# Reading a minibinder interface on ATP synthase epsilon, one swap at a time

The binder covers a mixed surface on the target. On one side lie strands and a loop, with greasy residues set among charged and polar ones. On the other lie helices that offer a cluster of arginines beside a strip of small and oily side chains. A binder here has to satisfy both characters at once.

The target is the ATP synthase epsilon chain from Myxococcales, part of the rotary enzyme's central stalk. The binder is a 71-residue minibinder: two strands, then two helices. Structures and outcomes alike are computed: a model predicts each interface and judges how binding should change, and nothing here is measured.

Target sequence: MNELRLRVITPTRELALDDVLHLRFEADDGARGVMPGHERATDQLREGAVYVRTRAGEVQREQFVATEGGIAVIGPREVVLVSSWAERADEVSALAELVRARETRREAIDRAAKALGRQRETALRRALTKLKREVSW

Starting binder sequence: SSEEEVVQLEDENGNIYVVEKLPFKSAELAKKFLDVQKVFSPDPDDPGLKVFLDYIQKKLEELKKKEAEAA

A model of the two together, with the target as the first chain:
Amino acid sequence: MNELRLRVITPTRELALDDVLHLRFEADDGARGVMPGHERATDQLREGAVYVRTRAGEVQREQFVATEGGIAVIGPREVVLVSSWAERADEVSALAELVRARETRREAIDRAAKALGRQRETALRRALTKLKREVSW
Amino acid sequence: SSEEEVVQLEDENGNIYVVEKLPFKSAELAKKFLDVQKVFSPDPDDPGLKVFLDYIQKKLEELKKKEAEAA
């Protein structure tokens, strides 16, 4: 029996999907499809959706996992993805909603990083100006 | 506050990196994350990568200590 397991590891949780028949994601070198028995590989995972087909009894189930990119470690019986954020949904519309909420937070993170950089640069510049006065003048 | 979203990391050359906080909920998650991150390291001597891995390693040690004290 060929079995493939998908694990998605983030700082807050690990998602696991068993009985994976096929999964597909975007890597830096193009789309990657993985089935049970795939040769070992590592790849850089692009931000976006991971399409997962699993066996649920006698039927197949489609699932979607959104990630913010990271690393993919591919083996014959397991694929491990690592990302700073990931969410799973049964429908594309539900996934799109989660992605939109995350994008707003990502923008907030970017603004915070930019503001912190400006605050630190300003403080350093002021300190250097004070030192110059005490030494030169 | 903007500092709640990010952390500043400094390498041994004084370069500053501003990265998203990674709020690991357990030592187990931090270890798994760190172990996979190490497998794909296209330039292991990159100072930024070293600093990032050190950041995660420190979080792992902090969590191990907290979990050991709670046991």
């Amino acid at each position: 029996m060929n079995e493939l397991r998908l694990r998605v590891i983030t700082p807050t949780r690990e998602l696991a999907l068993d009985d994976v028949l096929h999964l597909r994601f975007e890597a830096d070198d193009g789309a990657r499809g993985v089935m049970p028995g795939h040769e070992r590989a590592t790849d850089q995972l692009r931000e976006g959706a991971v399409y997962v087909r699993t066996r649920a009894g006698e039927v197949q189930r489609e699932q979607f996992v959104a990630t913010e990119g990271g690393i993919a470690v591919i083996g014959p019986r397991e694929v491990v993805l690592v990302s700073s954020w990931a969410e799973r949904a049964d429908e594309v519309s539900a996934l799109a909603e989660l992605v939109r909420a995350r994008e707003t937070r990502r923008e907030a993170i970017d603004r915070a990083a930019k503001a912190l950089g400006r605050q630190r640069e300003t403080a350093l510049r002021r300190a250097l100006t004070k030192l110059k006065r005490e030494v030169s003048w | 506050s903007s500092e709640e979203e990010v952390v500043q990391l400094e390498d041994e050359n004084g370069n500053i990196y501003v990265v998203e906080k990674l709020p690991f909920k357990s030592a187990e998650l931090a270890k798994k994350f760190l172990d996979v991150q190490k497998v794909f390291s296209p330039d292991p001597d990159d100072p930024g990568l070293k600093v990032f891995l050190d950041y995660i390693q420190k979080k792992l040690e902090e969590l191990k200590k907290k979990e050991a004290e709670a046991a």

The starting binder is the first reference. Each variant is compared with the reference of the moment, and replaces it only if the modelled interaction improves.

## K32N

Binder K32 sits on helix 1, lying against target I9 and forming a salt bridge with target E14. Target R7, another positive charge, is also close. The swap to asparagine removes the charge and shortens the side chain.

The modelled interaction is essentially unchanged, so the reference stays. N32 keeps only the I9 contact. The lost attraction to E14 may be offset by relief from the nearby like charge of R7.

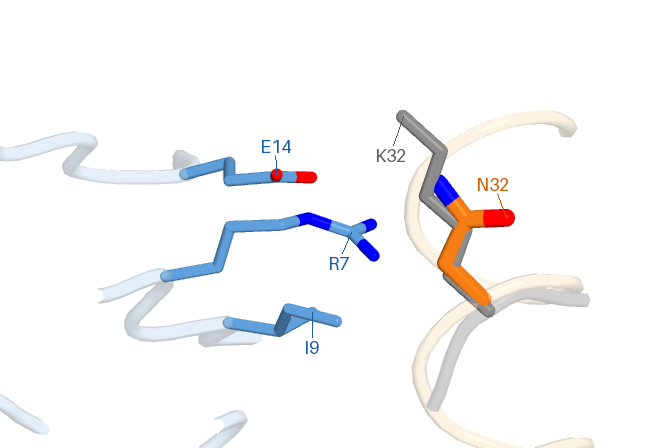
K32N on binder helix 1, old side chain in gray, new one in orange, with target R7, I9 and E14 in blue. Throughout, dashed lines are the polar contacts of just the one model drawn; some don't hold up in repeat predictions, and the text doesn't count them.

## L29N

One turn earlier on helix 1, binder L29 rests on target T12, R13 and E14. Asparagine is a little smaller than leucine and polar rather than oily.

This variant is predicted to bind much more weakly, and the reference is kept. The model no longer settles on a reliable placement for the binder, so there are no new contacts to interpret. A likely reason is the loss of a hydrophobic anchor at this edge.

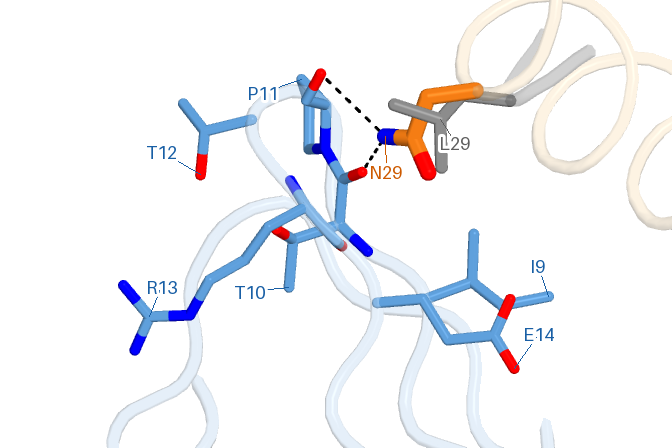
L29N on binder helix 1, with target I9, T10, P11, T12, R13 and E14.

## F33Y

Binder F33, on the same helix, is in the middle of things: it touches target I9, T10, P11 and V82. Tyrosine keeps the aromatic ring and adds a hydroxyl group.

Here the modelled interaction gets stronger, and F33Y becomes part of the reference. Y33 keeps all four contacts and adds target S83. The binder also shifts its pose, losing Q8's contact with target L116 and E20's salt bridge with target R106. The ring probably still fills the greasy site while the hydroxyl suits its more polar rim.

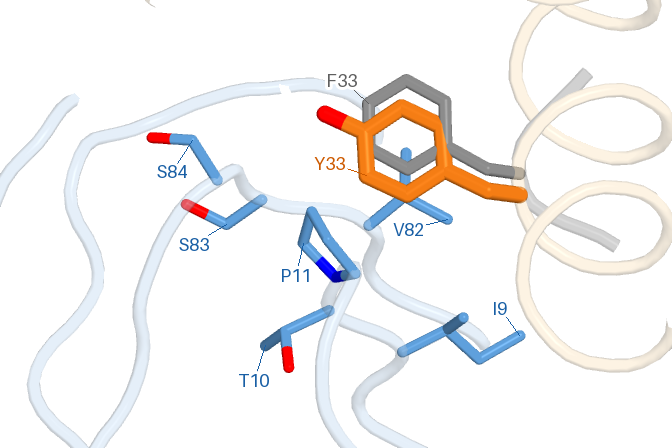
F33Y on binder helix 1, with target I9, T10, P11, V82, S83 and S84.

## F24D

Binder F24 lies in the loop between strand 2 and helix 1, against target P11. Aspartate replaces the large ring with a small, negatively charged group.

Predicted binding becomes much weaker, so the reference does not change. The model loses confidence in where the binder sits. An acid is a poor substitute for an aromatic ring against proline, which is probably the problem.

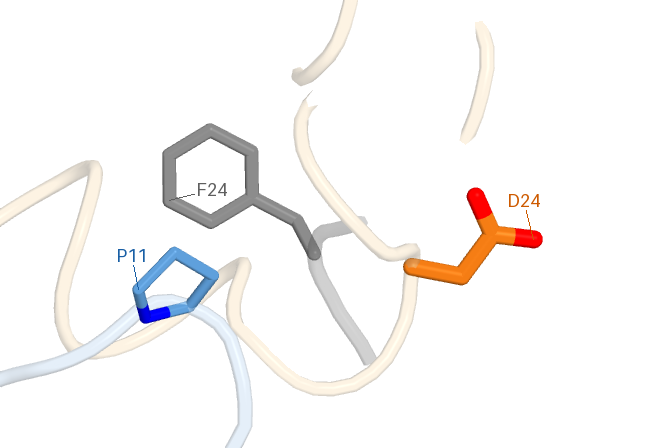
F24D in the binder loop, the variant laid onto the earlier design's pose, with target P11.

## V6Y

Binder V6 is on strand 1, facing target I109 and A112 on the helical side. Tyrosine is far larger, though still partly hydrophobic.

The modelled interaction weakens, and valine stays in the reference. Y6 touches the same two residues, and binder Q8 even regains target L116, but the pose shifts. The contact list alone does not explain the loss; the bulk of the ring may force the shift.

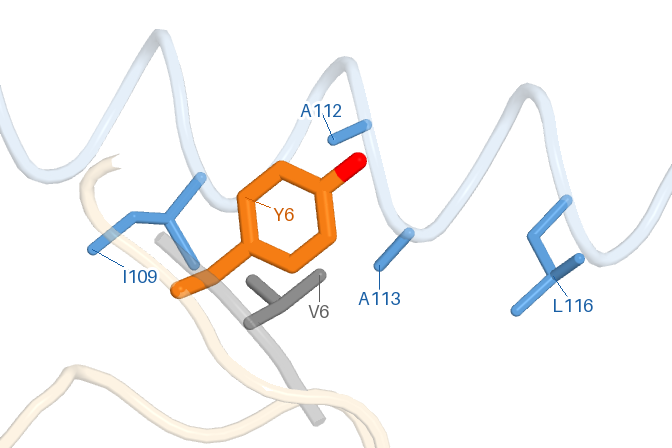
V6Y on binder strand 1, with target I109, A112, A113 and L116.

## E5D

Just before strand 1, binder E5 forms a salt bridge with target R105 and lies against I109. Aspartate carries the same charge on a shorter side chain.

The result is weaker predicted binding, and the reference keeps its glutamate. D5 makes only a marginal contact with R105 and none with I109, while binder E20 loses its own salt bridge to R105. The shorter reach is the likely cause.

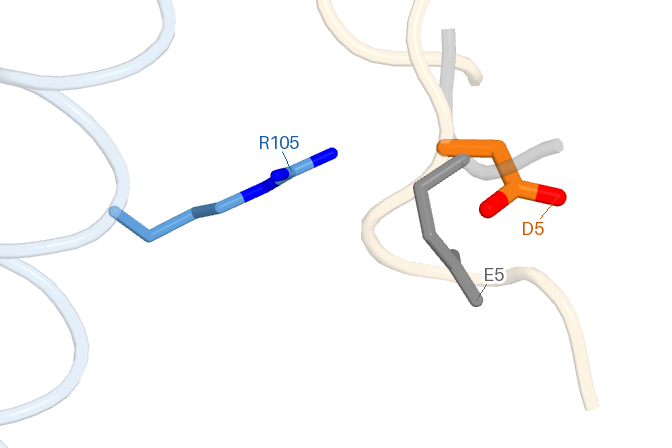
E5D in the loop before binder strand 1, the old binder laid onto the new pose, with target R105.

## E20P

Binder E20, on strand 2, is busy. It forms salt bridges with target R102 and R105, hydrogen-bonds to S84 and touches I109, although the like charge of target E68 is near. Proline has no charge and a rigid ring.

Modelled binding drops, so E20 remains. P20 keeps only the I109 contact. Losing the negative charge that faces the arginines probably accounts for much of this.

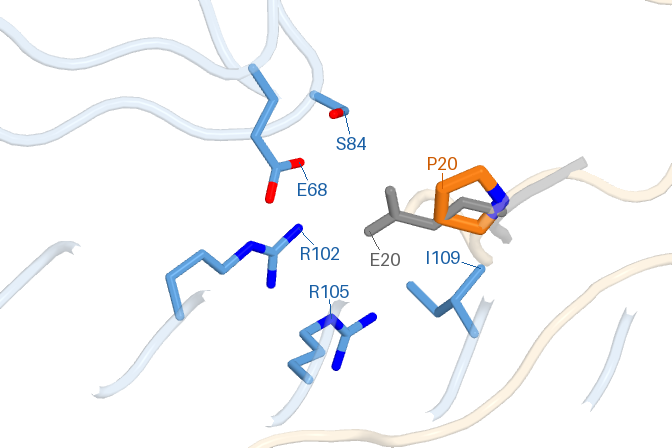
E20P on binder strand 2, with target E68, S84, R102, R105 and I109.

## E5Y

Back at position 5, the reference still has glutamate, with its salt bridge to target R105 and its contact with I109. Tyrosine gives up the charge for a broad aromatic ring.

The model now predicts a stronger interaction, and E5Y joins F33Y in the reference. Y5 covers target R105, A108, I109 and A112, although E20 loses its salt bridge with R105. An aromatic ring can lie against both oily side chains and arginine, so the wider coverage plausibly outweighs the lost charge pair.

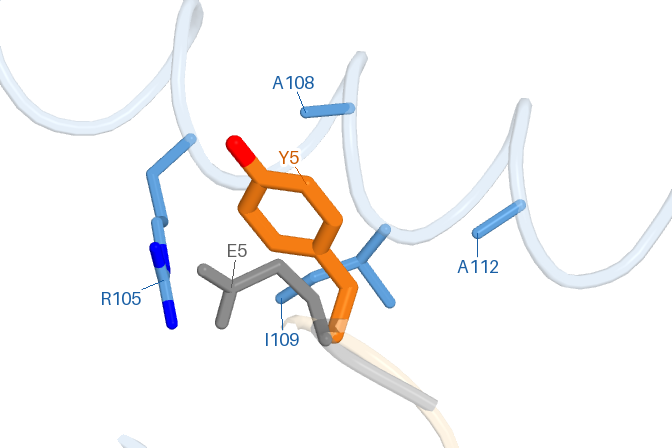
E5Y in the loop before binder strand 1, with target R105, A108, I109 and A112.

## I16P

Binder I16, on strand 2, rests on target R120 near the end of the covered helical surface. Proline is compact and cannot donate a backbone hydrogen bond.

Binding is predicted to be much weaker, and the reference stands. P16 has only a faint contact with target G117. Far from the swap, binder V39 loses target V73, and F40 loses D43 and Q44. Proline often disturbs strands, which would fit such widespread losses.

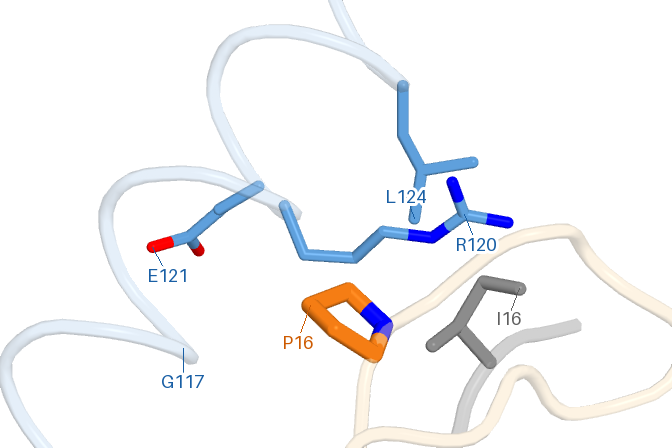
I16P on binder strand 2, with target G117, R120, E121 and L124.

## E20F

In the current reference, binder E20 has salt bridges with target R102 and R106, a hydrogen bond to S84 and contact with I109, with E68 still close. Phenylalanine swaps the charge for an aromatic ring.

The modelled interaction becomes far weaker, so glutamate is retained. F20 does lie against target R105, R106 and I109, but the salt bridges and hydrogen bond are gone, and binder Y5 and V6 both lose A112. Surface contact with the arginines apparently does not replace a negative charge.

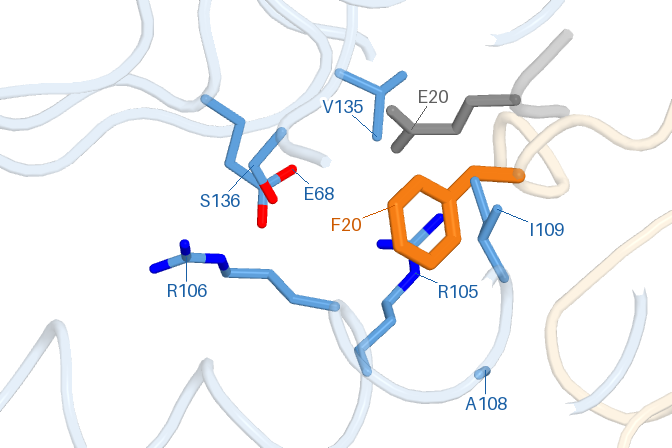
E20F on binder strand 2, with target residues including E68, R105, R106 and I109.

## Q37E

Binder Q37 is on helix 1, touching target I71. Glutamate is nearly the same size but adds a negative charge.

This small change comes with a large predicted loss, and Q37 stays. No trustworthy placement emerges for the variant. With size almost constant, the added charge beside a hydrophobic residue is the natural suspect.

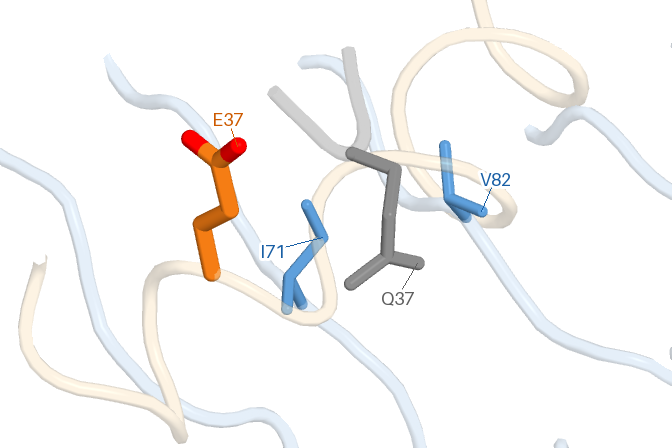
Q37E on binder helix 1, the variant laid onto the earlier design's pose, with target I71 and V82.

## L22F

Binder L22, in the loop after strand 2, touches target P11 and S84. Phenylalanine is also hydrophobic, but bulkier and flat.

Predicted binding falls sharply, leaving the reference as it was. F22 still meets P11 and S84, so the damage shows elsewhere: binder E20 loses its hydrogen bond to S84, Y33 loses S83 and V36 loses V80. The larger ring may disturb how the neighbouring residues settle.

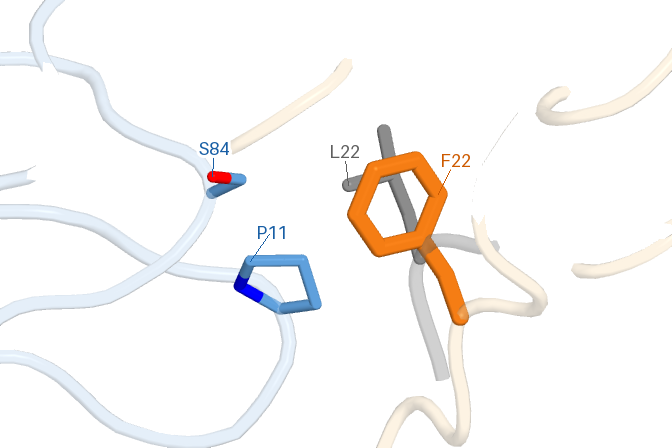
L22F in the binder loop, with target P11 and S84.

## E20I

Binder E20 still has its salt bridges with target R102 and R106, its hydrogen bond to S84 and its contact with I109. Isoleucine is hydrophobic and uncharged.

Much weaker binding is predicted, and the reference keeps E20. The model cannot place this binder with confidence. As with the other uncharged residues at this position, the missing partner for the arginines is the likeliest reason.

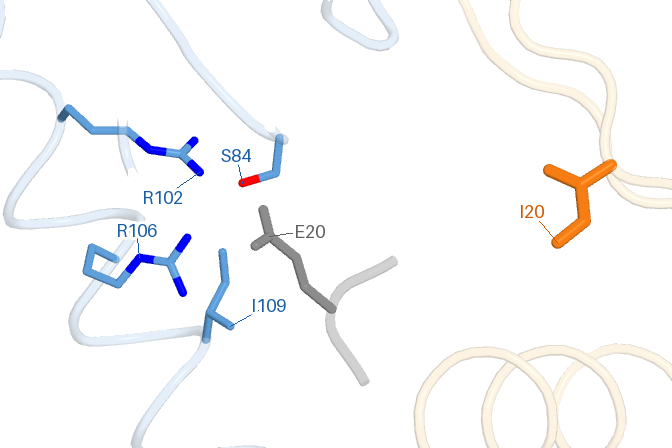
E20I on binder strand 2, the variant laid onto the earlier design's pose, with target S84, R102, R106 and I109.

## L22I

Binder L22 again starts from contacts with target P11 and S84. Isoleucine has the same number of atoms, but branches closer to the backbone.

The modelled interaction is much weaker even so, and leucine stays. I22 keeps P11 but not S84. Binder S2 gains a side-chain hydrogen bond to the backbone of target A112, and I16 gains R118, yet V18 loses L116, E20 loses S84 and Y33 loses S83. Side-chain shape seems to matter here, though so large a drop is not fully explained by the contacts.

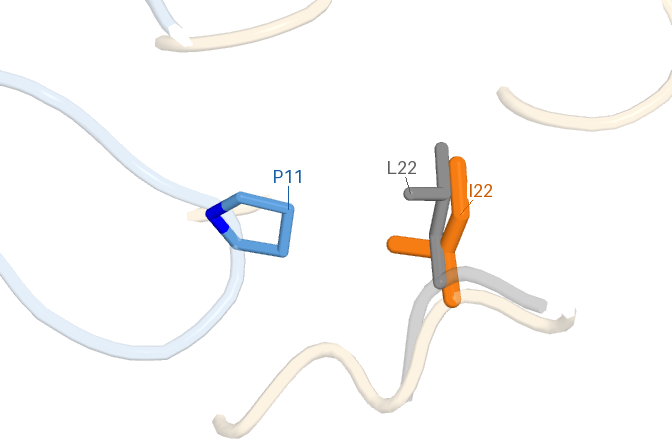
L22I in the binder loop, the old binder laid onto the new pose, with target P11.

## F40A

Near the end of helix 1, binder F40 touches target T42, D43, Q44 and I71. Alanine removes nearly the whole side chain.

The modelled interaction gets stronger, and F40A joins E5Y and F33Y in the reference. A40 keeps T42 and I71 but loses D43 and Q44, and binder V39 loses V73. Fewer contacts do not explain a gain; perhaps the large ring was a poor match for this partly polar patch.

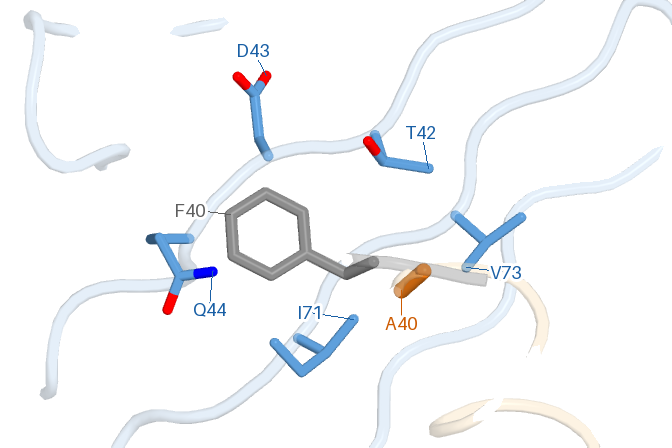
F40A on binder helix 1, with target T42, D43, Q44, I71 and V73.

## I16Y

Binder I16 on strand 2 still lies against target R120. Tyrosine brings a larger ring and a hydroxyl.

The variant is predicted to bind less well, so isoleucine remains. Y16 keeps its contact with R120 and adds a hydrogen bond to it, while binder E20 loses its hydrogen bond to S84. The local gain evidently does not pay for itself, and the contacts do not clearly show why.

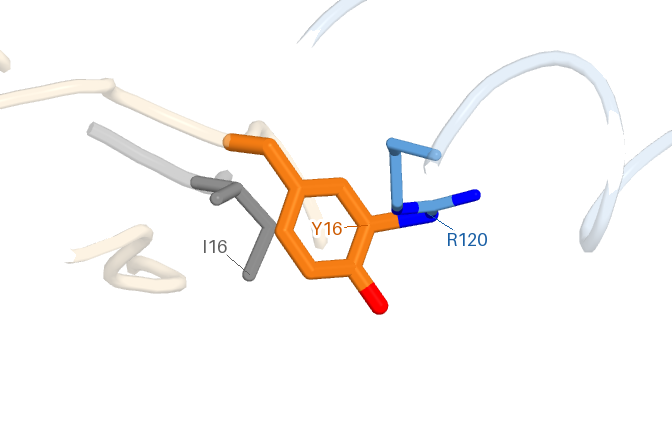
I16Y on binder strand 2, with target R120.

## L49I

Binder L49 is on helix 2 and has no steady contact with the target. Isoleucine is a close relative, equally hydrophobic.

Modelled binding holds level, and the reference is left alone. I49 has no steady target contact either, though binder A40 loses T42. A conservative swap away from the interface would be expected to have little effect.

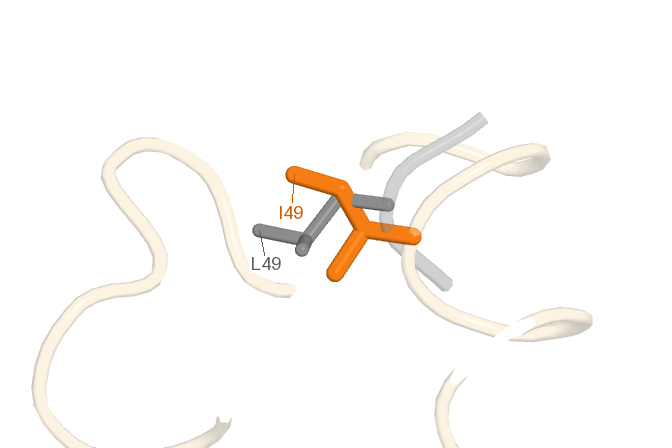
L49I on binder helix 2, with no target residue close enough to be drawn.

## V6Y, on the updated reference

The same swap at binder position 6 now meets a different background, with Y5 next door and A40 on helix 1. V6 here touches only target A112.

Once more the interaction is modelled as weaker, and V6 stays. Y6 reaches target I109 and A113, but the pose shifts and contacts disappear elsewhere: Q8 with L116, V18 with A113 and A40 with T42. As before, the extra bulk probably disturbs the fit.

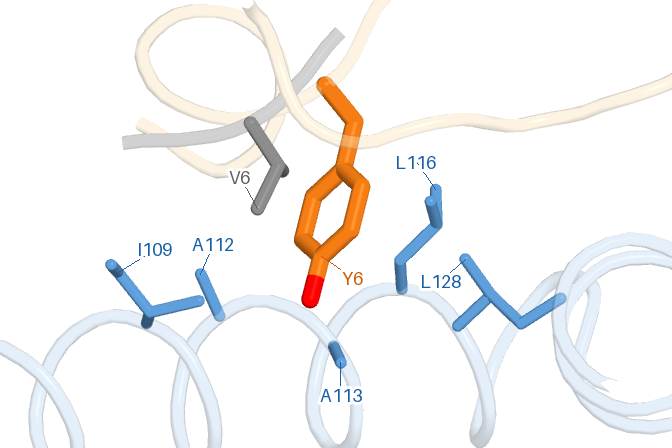
V6Y on binder strand 1 in the updated reference, with target I109, A112, A113, L116 and L128.

## The best design

The best design is the last reference, E5Y+F33Y+F40A. Its interface is predicted with confidence, and its modelled interaction is far stronger than that of the starting binder.

Final binder sequence: SSEEYVVQLEDENGNIYVVEKLPFKSAELAKKYLDVQKVASPDPDDPGLKVFLDYIQKKLEELKKKEAEAA

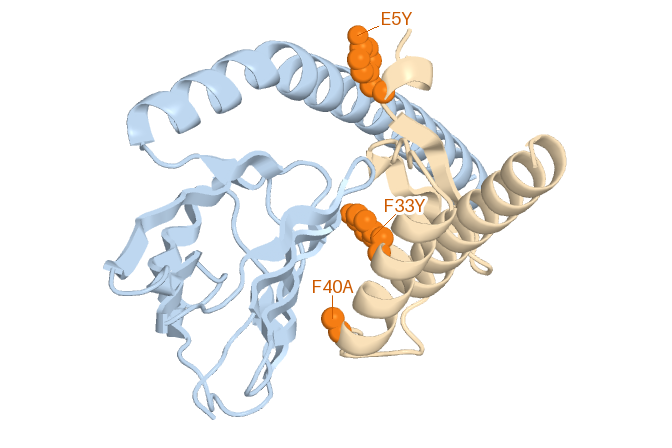
The whole final complex, target in pale blue and binder in pale orange, with the side chains that differ from the start as orange spheres.

## What this target wants from a binder

On the helical side, the predictions favor a negative charge at binder position 20, facing target R102 and R106. Proline, phenylalanine and isoleucine all weaken the modelled interaction there. At position 5, a broad aromatic ring over R105, A108, I109 and A112 does better than glutamate, while the shorter aspartate does worse. Position 6 favors compact valine over tyrosine in both backgrounds, and position 16 favors isoleucine over proline or tyrosine.

On the strand side, the loop and helix 1 carry the interface. Leucine at 22 and phenylalanine at 24 suit target P11, and position 22 tolerates neither a bulkier ring nor a differently branched side chain. Leucine is favored over asparagine at 29, and tyrosine over phenylalanine at 33. Position 37 favors neutral glutamine over glutamate beside I71. At 40, small alanine is preferred to phenylalanine, for reasons the contacts leave open.

Positions 32 and 49 look permissive for the single swap seen at each. Elsewhere, the predictions advise against removing the charge that faces the arginines, putting acids against P11 or I71, and adding bulk merely to gain contacts. A longer contact list is not a reliable guide here: I16Y gains a hydrogen bond and is predicted to be weaker, while F40A loses contacts and is predicted to be stronger.